# Fitting a nanobody to a Dysgonomonas adhesin-like protein

The target is a surface-adhesin protein E-like domain-containing protein from an unclassified Dysgonomonas, and the sequence may cover just one domain.

Target sequence: MHKILFSFVFIFTTFLTYAQNTIDDKWKLFAVTEDGVEVYLDTTSIKRVNNEYRVLSKKVYATALAKENYKETFVAAFSKTEKKPEKVAKKMKRWDDLAYTIVEYSFDCLNKRFRTLTITDYSSKNKEIVKTKTPKNRGWTNIEGDDMGDLMRFFVCDYEQ

Starting nanobody (VHH): QVQLQESGGGLVQAGGSLRLSCAASGNISSIAFRGWYRQAPGKEREFVAGIIFDRPIYADSVKGRFTISRDNAKNTVYLQMNSLKPEDTAVYYCAAFLALENKFYWGQGTQVTVSS

This is the structural model for those sequences.
């Protein structure tokens, strides 16, 4: 009877190890920007929605410069309507523990362009800081070629699973 | 920081085959893409085939005729070109994209000429 128990434990252990290894492989490092943003692509997230292809990207802010550059876009936006610097600084406190951003892109493969659907900022404790949606008919970026966007297009647009 | 060396180009009759090789040396630990582009006279450089995150990707014009593969022990990528057509005549460039540098590296190119 102990042979049956041994086989059951072995199956459980193997199954858990396999599942964990599969999850760990999905984030592939695609590029690192000059200011130190590490750009990952979730190779398992590609899906077709209508005539577009969607994919998740993770941006890890690996340097203080990368974090400050990203946060400056919000400072600029808040400063358009809030004239008191201390009130802008209060609004910016929610980004104090910024660690990474998840971006959902949509690719228009026929016209060689992409747009951002959602941007979600996360803390080092994996807490959502803010989630932003962009309008579907705005924010198109043309893919010029010989850059990170062109490689992402080749990978995403040639997806046939 | 990466050097790419192509070989295997030449002259071949239509319907024939060629195998291109691209050896990489230097700091290769962050290569996110390895592949081939080509440029015919008077035309823009175009993508042919590549490997991105271990997945082969092909231009529509070469699907079913060309096969990309790699030998990691030799740091070499191969392009097997079968059923060659005169329209495949071009200079073929090996390319690599290094994620840590956010940069493309290019070989010097190898001529492939397909005669009728």
């Amino acid at each position: 009877m102990h042979k049956i128990l041994f086989s059951f434990v072995f199956i459980f252990t193997t199954f858990l190890t396999y599942a964990q290894n599969t999850i760990d492989d999905k984030w592939k490092l695609f590029a690192v920007t000059e200011d130190g943003v590490e750009v990952y692509l979730d190779t398992t997230s590609i899906k077709r929605v209508n005539n577009e292809y969607r994919v998740l990207s993770k941006k890890v802010y690996a340097t203080a410069l990368a974090k400050e550059n990203y946060k400056e876009t919000f400072v600029a936006a808040f400063s358009k309507t809030e004239k008191k610097p201390e009130k802008v600084a209060k609004k910016m406190k929610r980004w104090d523990d910024l660690a990474y951003t998840i971006v959902e892109y949509s690719f228009d493969c026929l016209n060689k362009r992409f747009r951002t659907l959602t941007i979600t900022d996360y803390s080092s404790k994996n807490k959502e800081i803010v989630k932003t949606k962009t309008p579907k008919n705005r924010g198109w970026t043309n893919i010029e070629g010989d850059d990170m966007g062109d490689l992402m297009r080749f990978f995403v647009c040639d997806y046939e699973q | 920081q990466v050097q790419l060396q192509e070989s295997g180009g030449g002259l071949v009759q239509a319907g024939g085959s060629l195998r291109l090789s691209c050896a990489a040396s230097g700091n290769i630990s962050s290569i996110a893409f390895r592949g081939w582009y080509r440029q015919a006279p008077g035309k823009e450089r175009e993508f042919v085939a590549g490997i991105i995150f271990d997945r082969p990707i092909y231009a529509d014009s070469v699907k079913g005729r060309f096969t990309i593969s790699r030998d990691n022990a030799k740091n070499t990528v191969y392009l097997q070109m079968n059923s060659l057509k005169p329209e495949d005549t071009a200079v073929y460039y090996c390319a690599a994209f290094l994620a840590l540098e956010n940069k493309f590296y290019w070989g010097q190119g190898t001529q492939v000429t397909v005669s009728s």

The target's site combines a strand from Lys28 to Thr33, the loop residues Asp146 and Asp147, and a helical stretch bearing Met148, Leu151, Phe154, Phe155, Asp158 and Tyr159. Numbering runs sequentially along each chain, not by an antibody scheme.

Nothing here is measured: every structure and every effect on binding is a computed prediction. Each round mutates the nanobody, starting from the running best.

## CDR2 and CDR3 around the helix

F53V shortens the binder's Phe53, a CDR2 residue touching the target's Lys28, Leu29, Phe30, Leu41, Thr43 and Phe155. Does the nanobody bind more or less avidly? Less avidly, the prediction says. Valine reaches only Lys28 and Phe30, and is probably too short to bridge strand and helix.

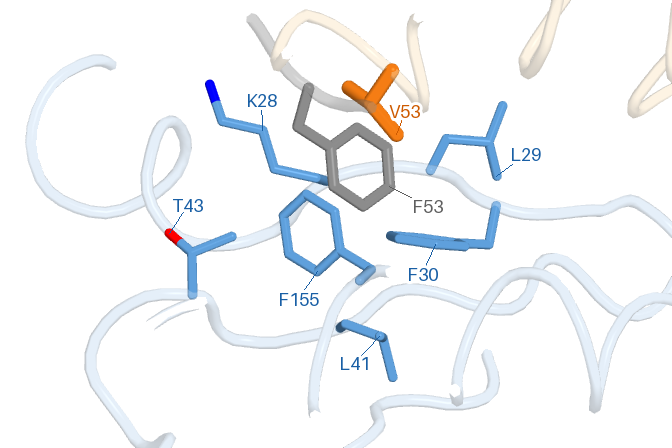
F53V near the target's Lys28, Phe30 and Phe155, with the old side chain gray, the new one orange and target residues blue. Each close-up shows one of several predicted models, with close polar atoms joined by dashes; only those that persist from model to model count as bonds in the text.

The binder's Arg55 in CDR2 rests against the target's Phe155 and hydrogen-bonds to its backbone, while Phe97 in CDR3 meets the target's Ala31, Met148 and Leu151. Which binds more strongly, R55L+F97T or the running best? The running best is predicted to, by far. The variant has no reliable docking position. Leucine's side chain cannot donate a hydrogen bond and threonine covers less surface, so either could be responsible.

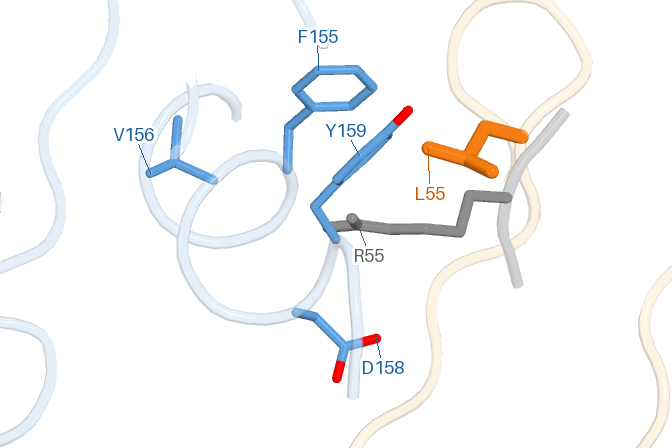
R55L beside the target's Phe155, Asp158 and Tyr159.

What is the binding outcome of F53E+R55M, which replaces both of those CDR2 neighbours of the target's Phe155? A large predicted reduction, with no trustworthy complex. Glutamate brings charge to a mostly oily patch, and methionine lacks arginine's hydrogen-bond donors; both may hurt.

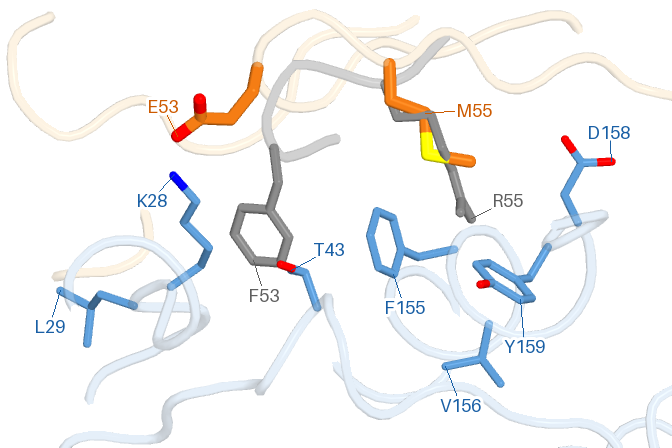
F53E+R55M laid onto the earlier pose, near the target's Lys28, Leu29 and Phe155.

R55Q+F104N changes Arg55 along with the binder's Phe104, which lies in CDR3 against the target's Asp146, Asp147 and Leu151. Is binding more or less avid? Far less, in the model, and the nanobody's placement becomes uncertain. Glutamine can donate hydrogen bonds but is shorter and uncharged, while asparagine gives up a broad ring. Their effects cannot be separated.

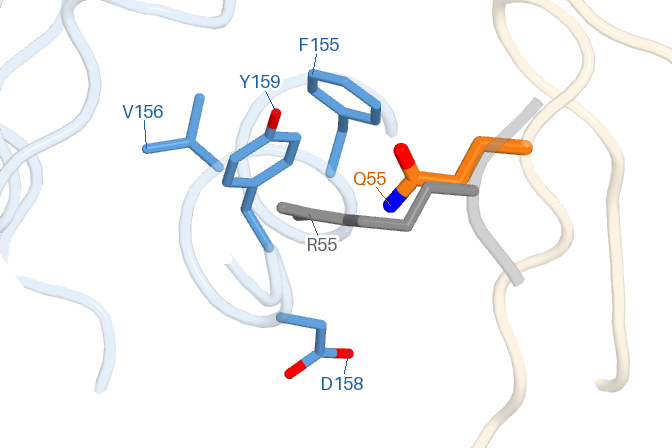
R55Q beside the target's Phe155, Asp158 and Tyr159.

The binder's Pro56, in CDR2, only grazes the target's Asp158. How does P56R rank against the running best? They look equivalent in predicted strength. Arginine stays just as peripheral and forms no salt bridge, which may be why its charge earns nothing. The starting design remains the running best.

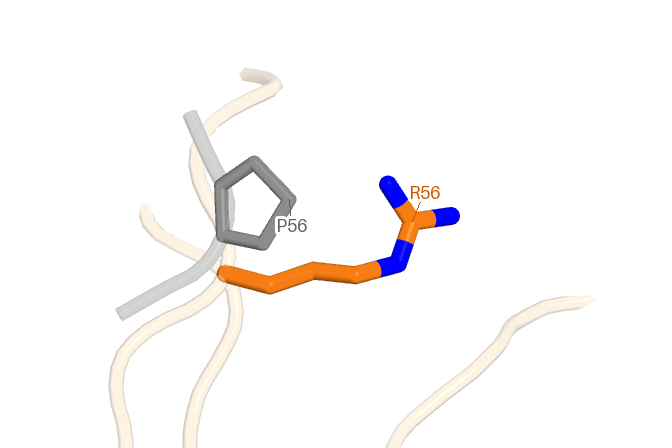
P56R, with no target residue close enough to draw.

## Where strand meets helix

The binder's Ala32, in CDR1, skims the target's Leu29 and Phe30, and its Phe97 lies against Ala31, Met148 and Leu151. What comes of A32I+F97Y? A predicted improvement, and both mutations are carried forward. Isoleucine settles against Phe30, while tyrosine keeps Met148 and Leu151 and trades the Ala31 contact for a hydrogen bond to the Phe30 backbone. Added packing or the new bond could explain the gain.

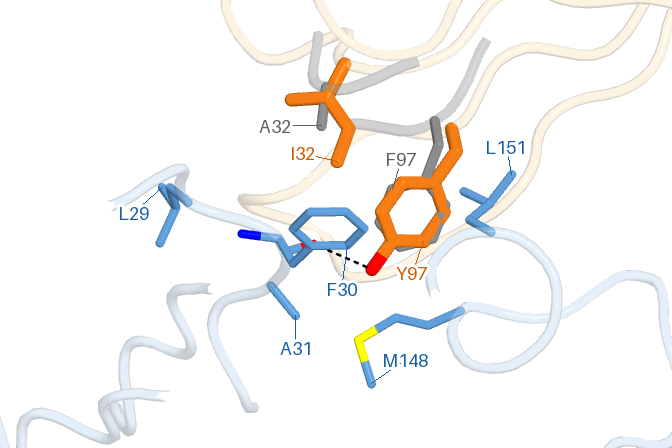
A32I+F97Y among the target's Phe30, Ala31, Met148 and Leu151.

The binder's Phe53 now touches the target's Lys28, Phe30 and Phe155. After F53I, is binding more or less avid? Apparently neither; computed binding looks unchanged, so Phe53 stays. Isoleucine keeps the same partners, including the Phe155 that valine missed on the starting design. Hydrophobic reach may matter more here than an aromatic ring.

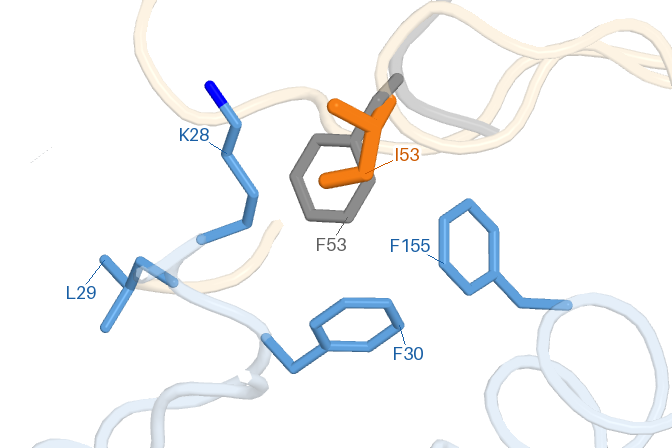
F53I beside the target's Lys28, Phe30 and Phe155.

Y97I+F104L replaces the CDR3 rings that share the target's Leu151, one bonded to the Phe30 backbone and the other lying against Asp146 and Asp147. Which ranks higher, this variant or the running best? The running best, by a wide predicted margin. Ile97 retains the target's Met148 and Leu151 without the hydrogen bond, and Leu104 keeps only Asp146. Smaller branched side chains seem to cover this surface poorly, though neither is tested alone.

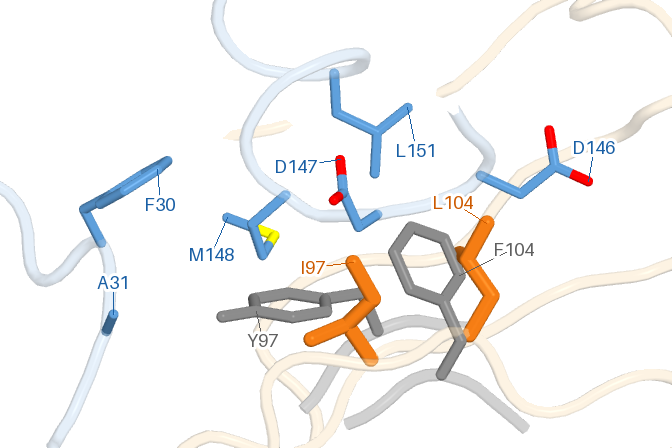
Y97I+F104L near the target's Phe30, Asp146, Met148 and Leu151.

The binder's Phe33, in CDR1, touches the target's Leu151, as does its Phe104. What is the outcome of F33P+F104N? A steep drop in predicted binding, with no dependable binding mode. Removing both rings probably uncovers Leu151, and proline may also distort CDR1.

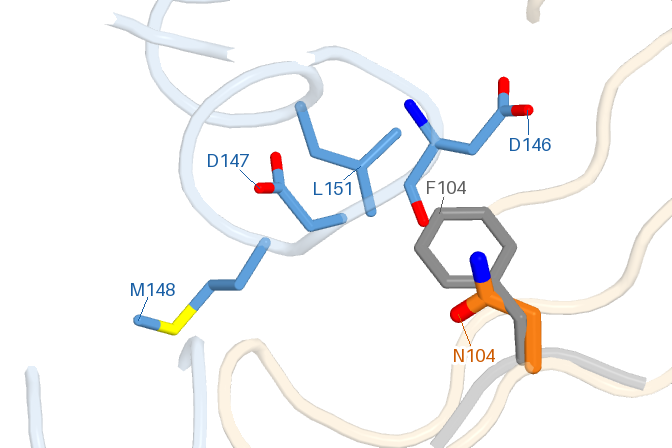
F104N laid onto the earlier pose, near the target's Asp146, Asp147 and Leu151.

I32V trims the binder's Ile32, which leans on the target's Phe30. Does that make binding more or less avid? Neither, by the prediction, and isoleucine stays. Valine still reaches Phe30, so the missing carbon seems to contribute little in this design.

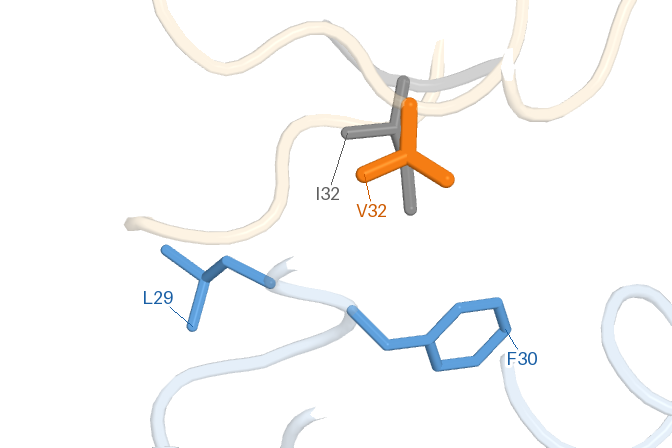
I32V beside the target's Leu29 and Phe30.

## The rim of the site

The binder's Arg55 bonds to the target's Phe155 backbone and now also touches Tyr159, while Leu100 in CDR3 just brushes the target's Leu29 and Val32. How does R55S+L100W rank against the running best? The running best is predicted to bind more strongly. Tryptophan makes fuller contact with Leu29 and Val32, but serine loses the hydrogen bond and hardly reaches Phe155. That loss may outweigh any gain along the strand.

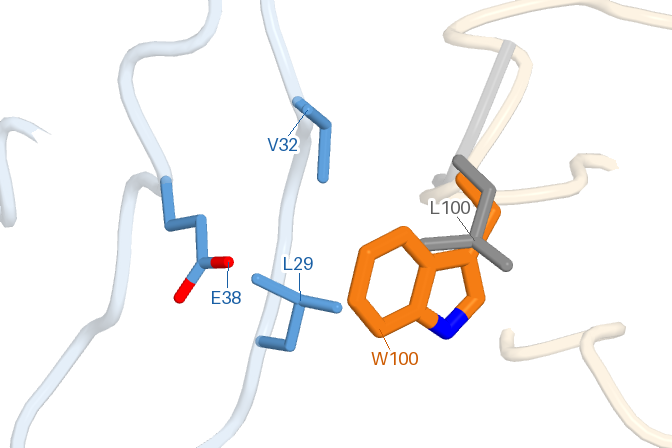
L100W beside the target's Leu29, Val32 and Glu38.

## Around the target's Phe30 and Leu151

The binder's Ile52, in CDR2, nestles among the target's Phe30, Leu151 and Phe155, and its Tyr97 bonds to the Phe30 backbone beside Met148 and Leu151. What does I52W+Y97Q do to binding? It brings a large predicted reduction and leaves the docking unresolved. Tryptophan may crowd the space, and glutamine may be too polar for the helix face.

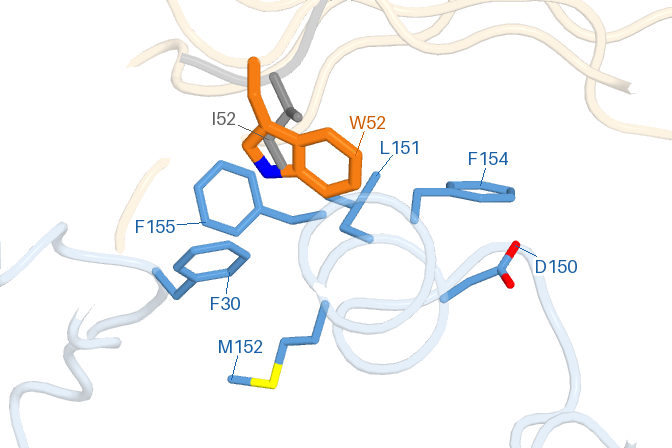
I52W laid onto the earlier pose, among the target's Phe30, Leu151 and Phe155.

P56R+Y97F changes the proline at the fringe of the target's Asp158 and removes the tyrosine hydroxyl near the Phe30 backbone. Is binding more or less avid? More avid, the model suggests, and this becomes the running best. Arg56 remains marginal, Phe97 regains the target's Ala31 but loses the hydrogen bond, and the binder's Ile32 now reaches Leu151.

P56R alone made no clear difference earlier, which points toward Phe97, though the background has changed. A buried hydrogen bond does not always repay the cost of shedding water. By the same reasoning, Ile32 probably drove the earlier gain from A32I+F97Y.

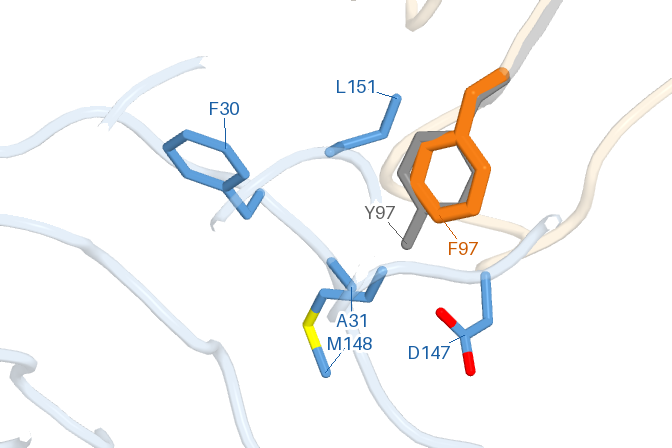
Y97F near the target's Phe30, Ala31, Met148 and Leu151.

The binder's Ile32 and Ile52 both touch the target's Phe30 and Leu151, and Ile52 also meets Phe155. Which binds more strongly, I32N+I52F or the running best? The prediction favors the running best. Asparagine hydrogen-bonds to the backbone of Leu29 and Phe30 but gives up the hydrophobic contacts, while Phe52 keeps isoleucine's partners. Lost packing at 32 is a plausible cause, as is extra bulk at 52.

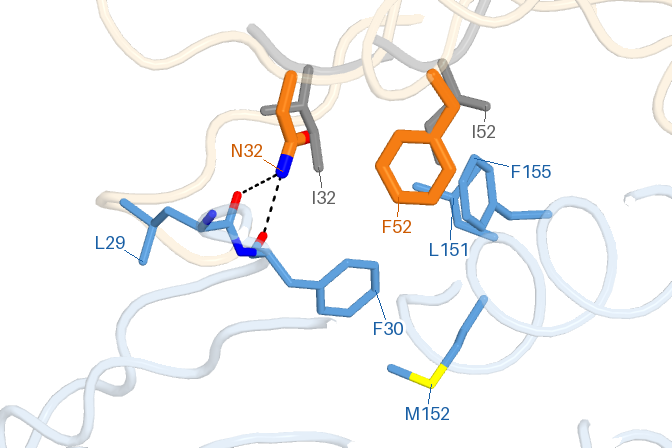
I32N+I52F among the target's Leu29, Phe30, Leu151 and Phe155.

What is the outcome of I52N+N102S, which alters that same Ile52 and the CDR3 asparagine touching the target's Ala31? A large reduction in predicted binding, with no convincing placement on the target. An amide likely sits badly among Phe30, Leu151 and Phe155, though serine's share is unknown.

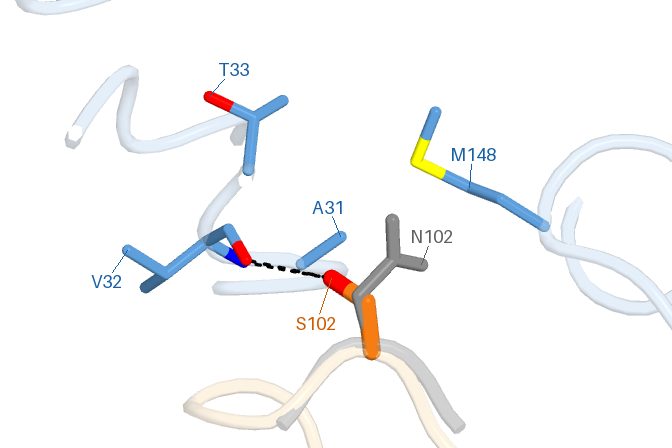
N102S near the target's Ala31, Val32 and Thr33.

I52L+F53S changes adjacent CDR2 residues that both contact the target's Phe30 and Phe155. Does the nanobody bind more or less avidly? Much less avidly, as modelled. Leu52 keeps isoleucine's partners, but Ser53 retains only Phe30, losing Lys28 and Phe155. This fits the idea that position 53 needs reach, although leucine's different shape may contribute.

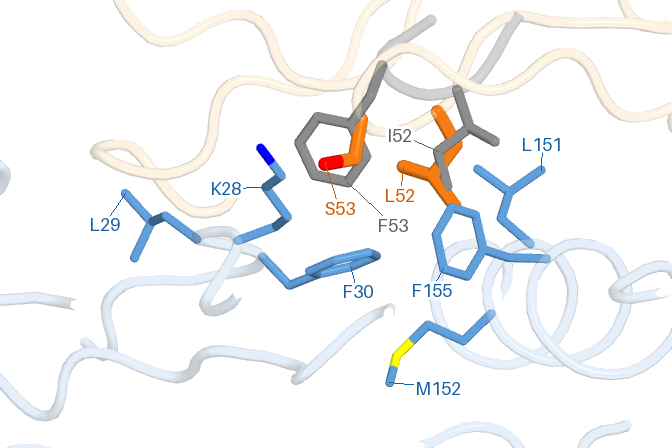
I52L+F53S among the target's Lys28, Phe30, Leu151 and Phe155.

The binder's Ile32 still spans the target's Phe30 and Leu151. How does I32M rank against the running best? The variant appears stronger in the prediction and is carried forward. Methionine has the same partners, and the binder's Phe53 picks up the target's Leu29. A flexible, unbranched chain may fit more comfortably, but the contacts alone do not settle why.

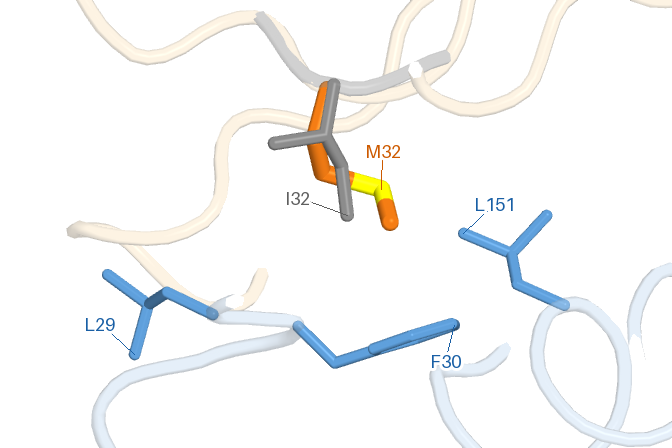
I32M beside the target's Leu29, Phe30 and Leu151.

M32F+I57W enlarges that methionine and the binder's Ile57, which lies in CDR2 against the target's Phe154 and Asp158. What is the binding outcome? A large predicted reduction, with no credible arrangement of the complex. Either rigid ring could be too bulky for its space.

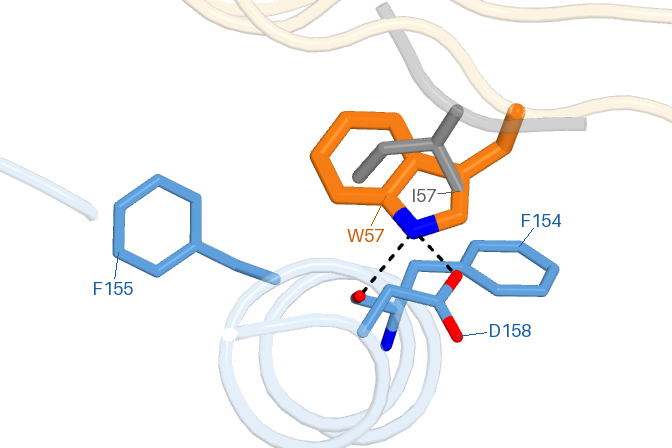
I57W beside the target's Phe154, Phe155 and Asp158.

## What this target wants

The best design overall carries A32M+P56R, with position 97 back at its original phenylalanine. It is predicted to bind far better than the start, through a confidently modelled interface.

Final nanobody: QVQLQESGGGLVQAGGSLRLSCAASGNISSIMFRGWYRQAPGKEREFVAGIIFDRRIYADSVKGRFTISRDNAKNTVYLQMNSLKPEDTAVYYCAAFLALENKFYWGQGTQVTVSS

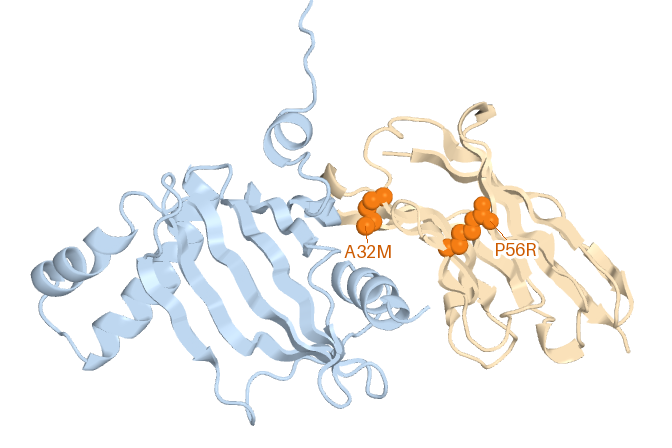
The whole final complex, with the target pale blue, the binder pale orange and side chains that differ from the start as orange spheres.

The predictions favor close hydrophobic coverage of the target's Phe30, Leu151 and Phe155. On the binder, position 32 does best with methionine, and position 53 needs a side chain long enough to reach Phe155, such as phenylalanine or isoleucine. The best design keeps isoleucine at 52 and 57 and phenylalanine at 33, 97 and 104, although the evidence for these comes from paired mutations.

At the rim, the predictions favor keeping the binder's Arg55 bonded to the target's Phe155 backbone, while position 56 accepts proline or arginine. Other binder contacts persist but go untested: Arg45 forms a salt bridge with the target's Asp146, Phe47 rests against Phe154, and Ala99 pairs backbone to backbone with Val32.

The predictions argue against shrinking the binder's aromatic contacts too far, putting polar side chains into the oily centre, or forcing large rings into positions 32, 52 and 57. Here, a snug nonpolar fit appears to be worth more than an extra hydrogen bond.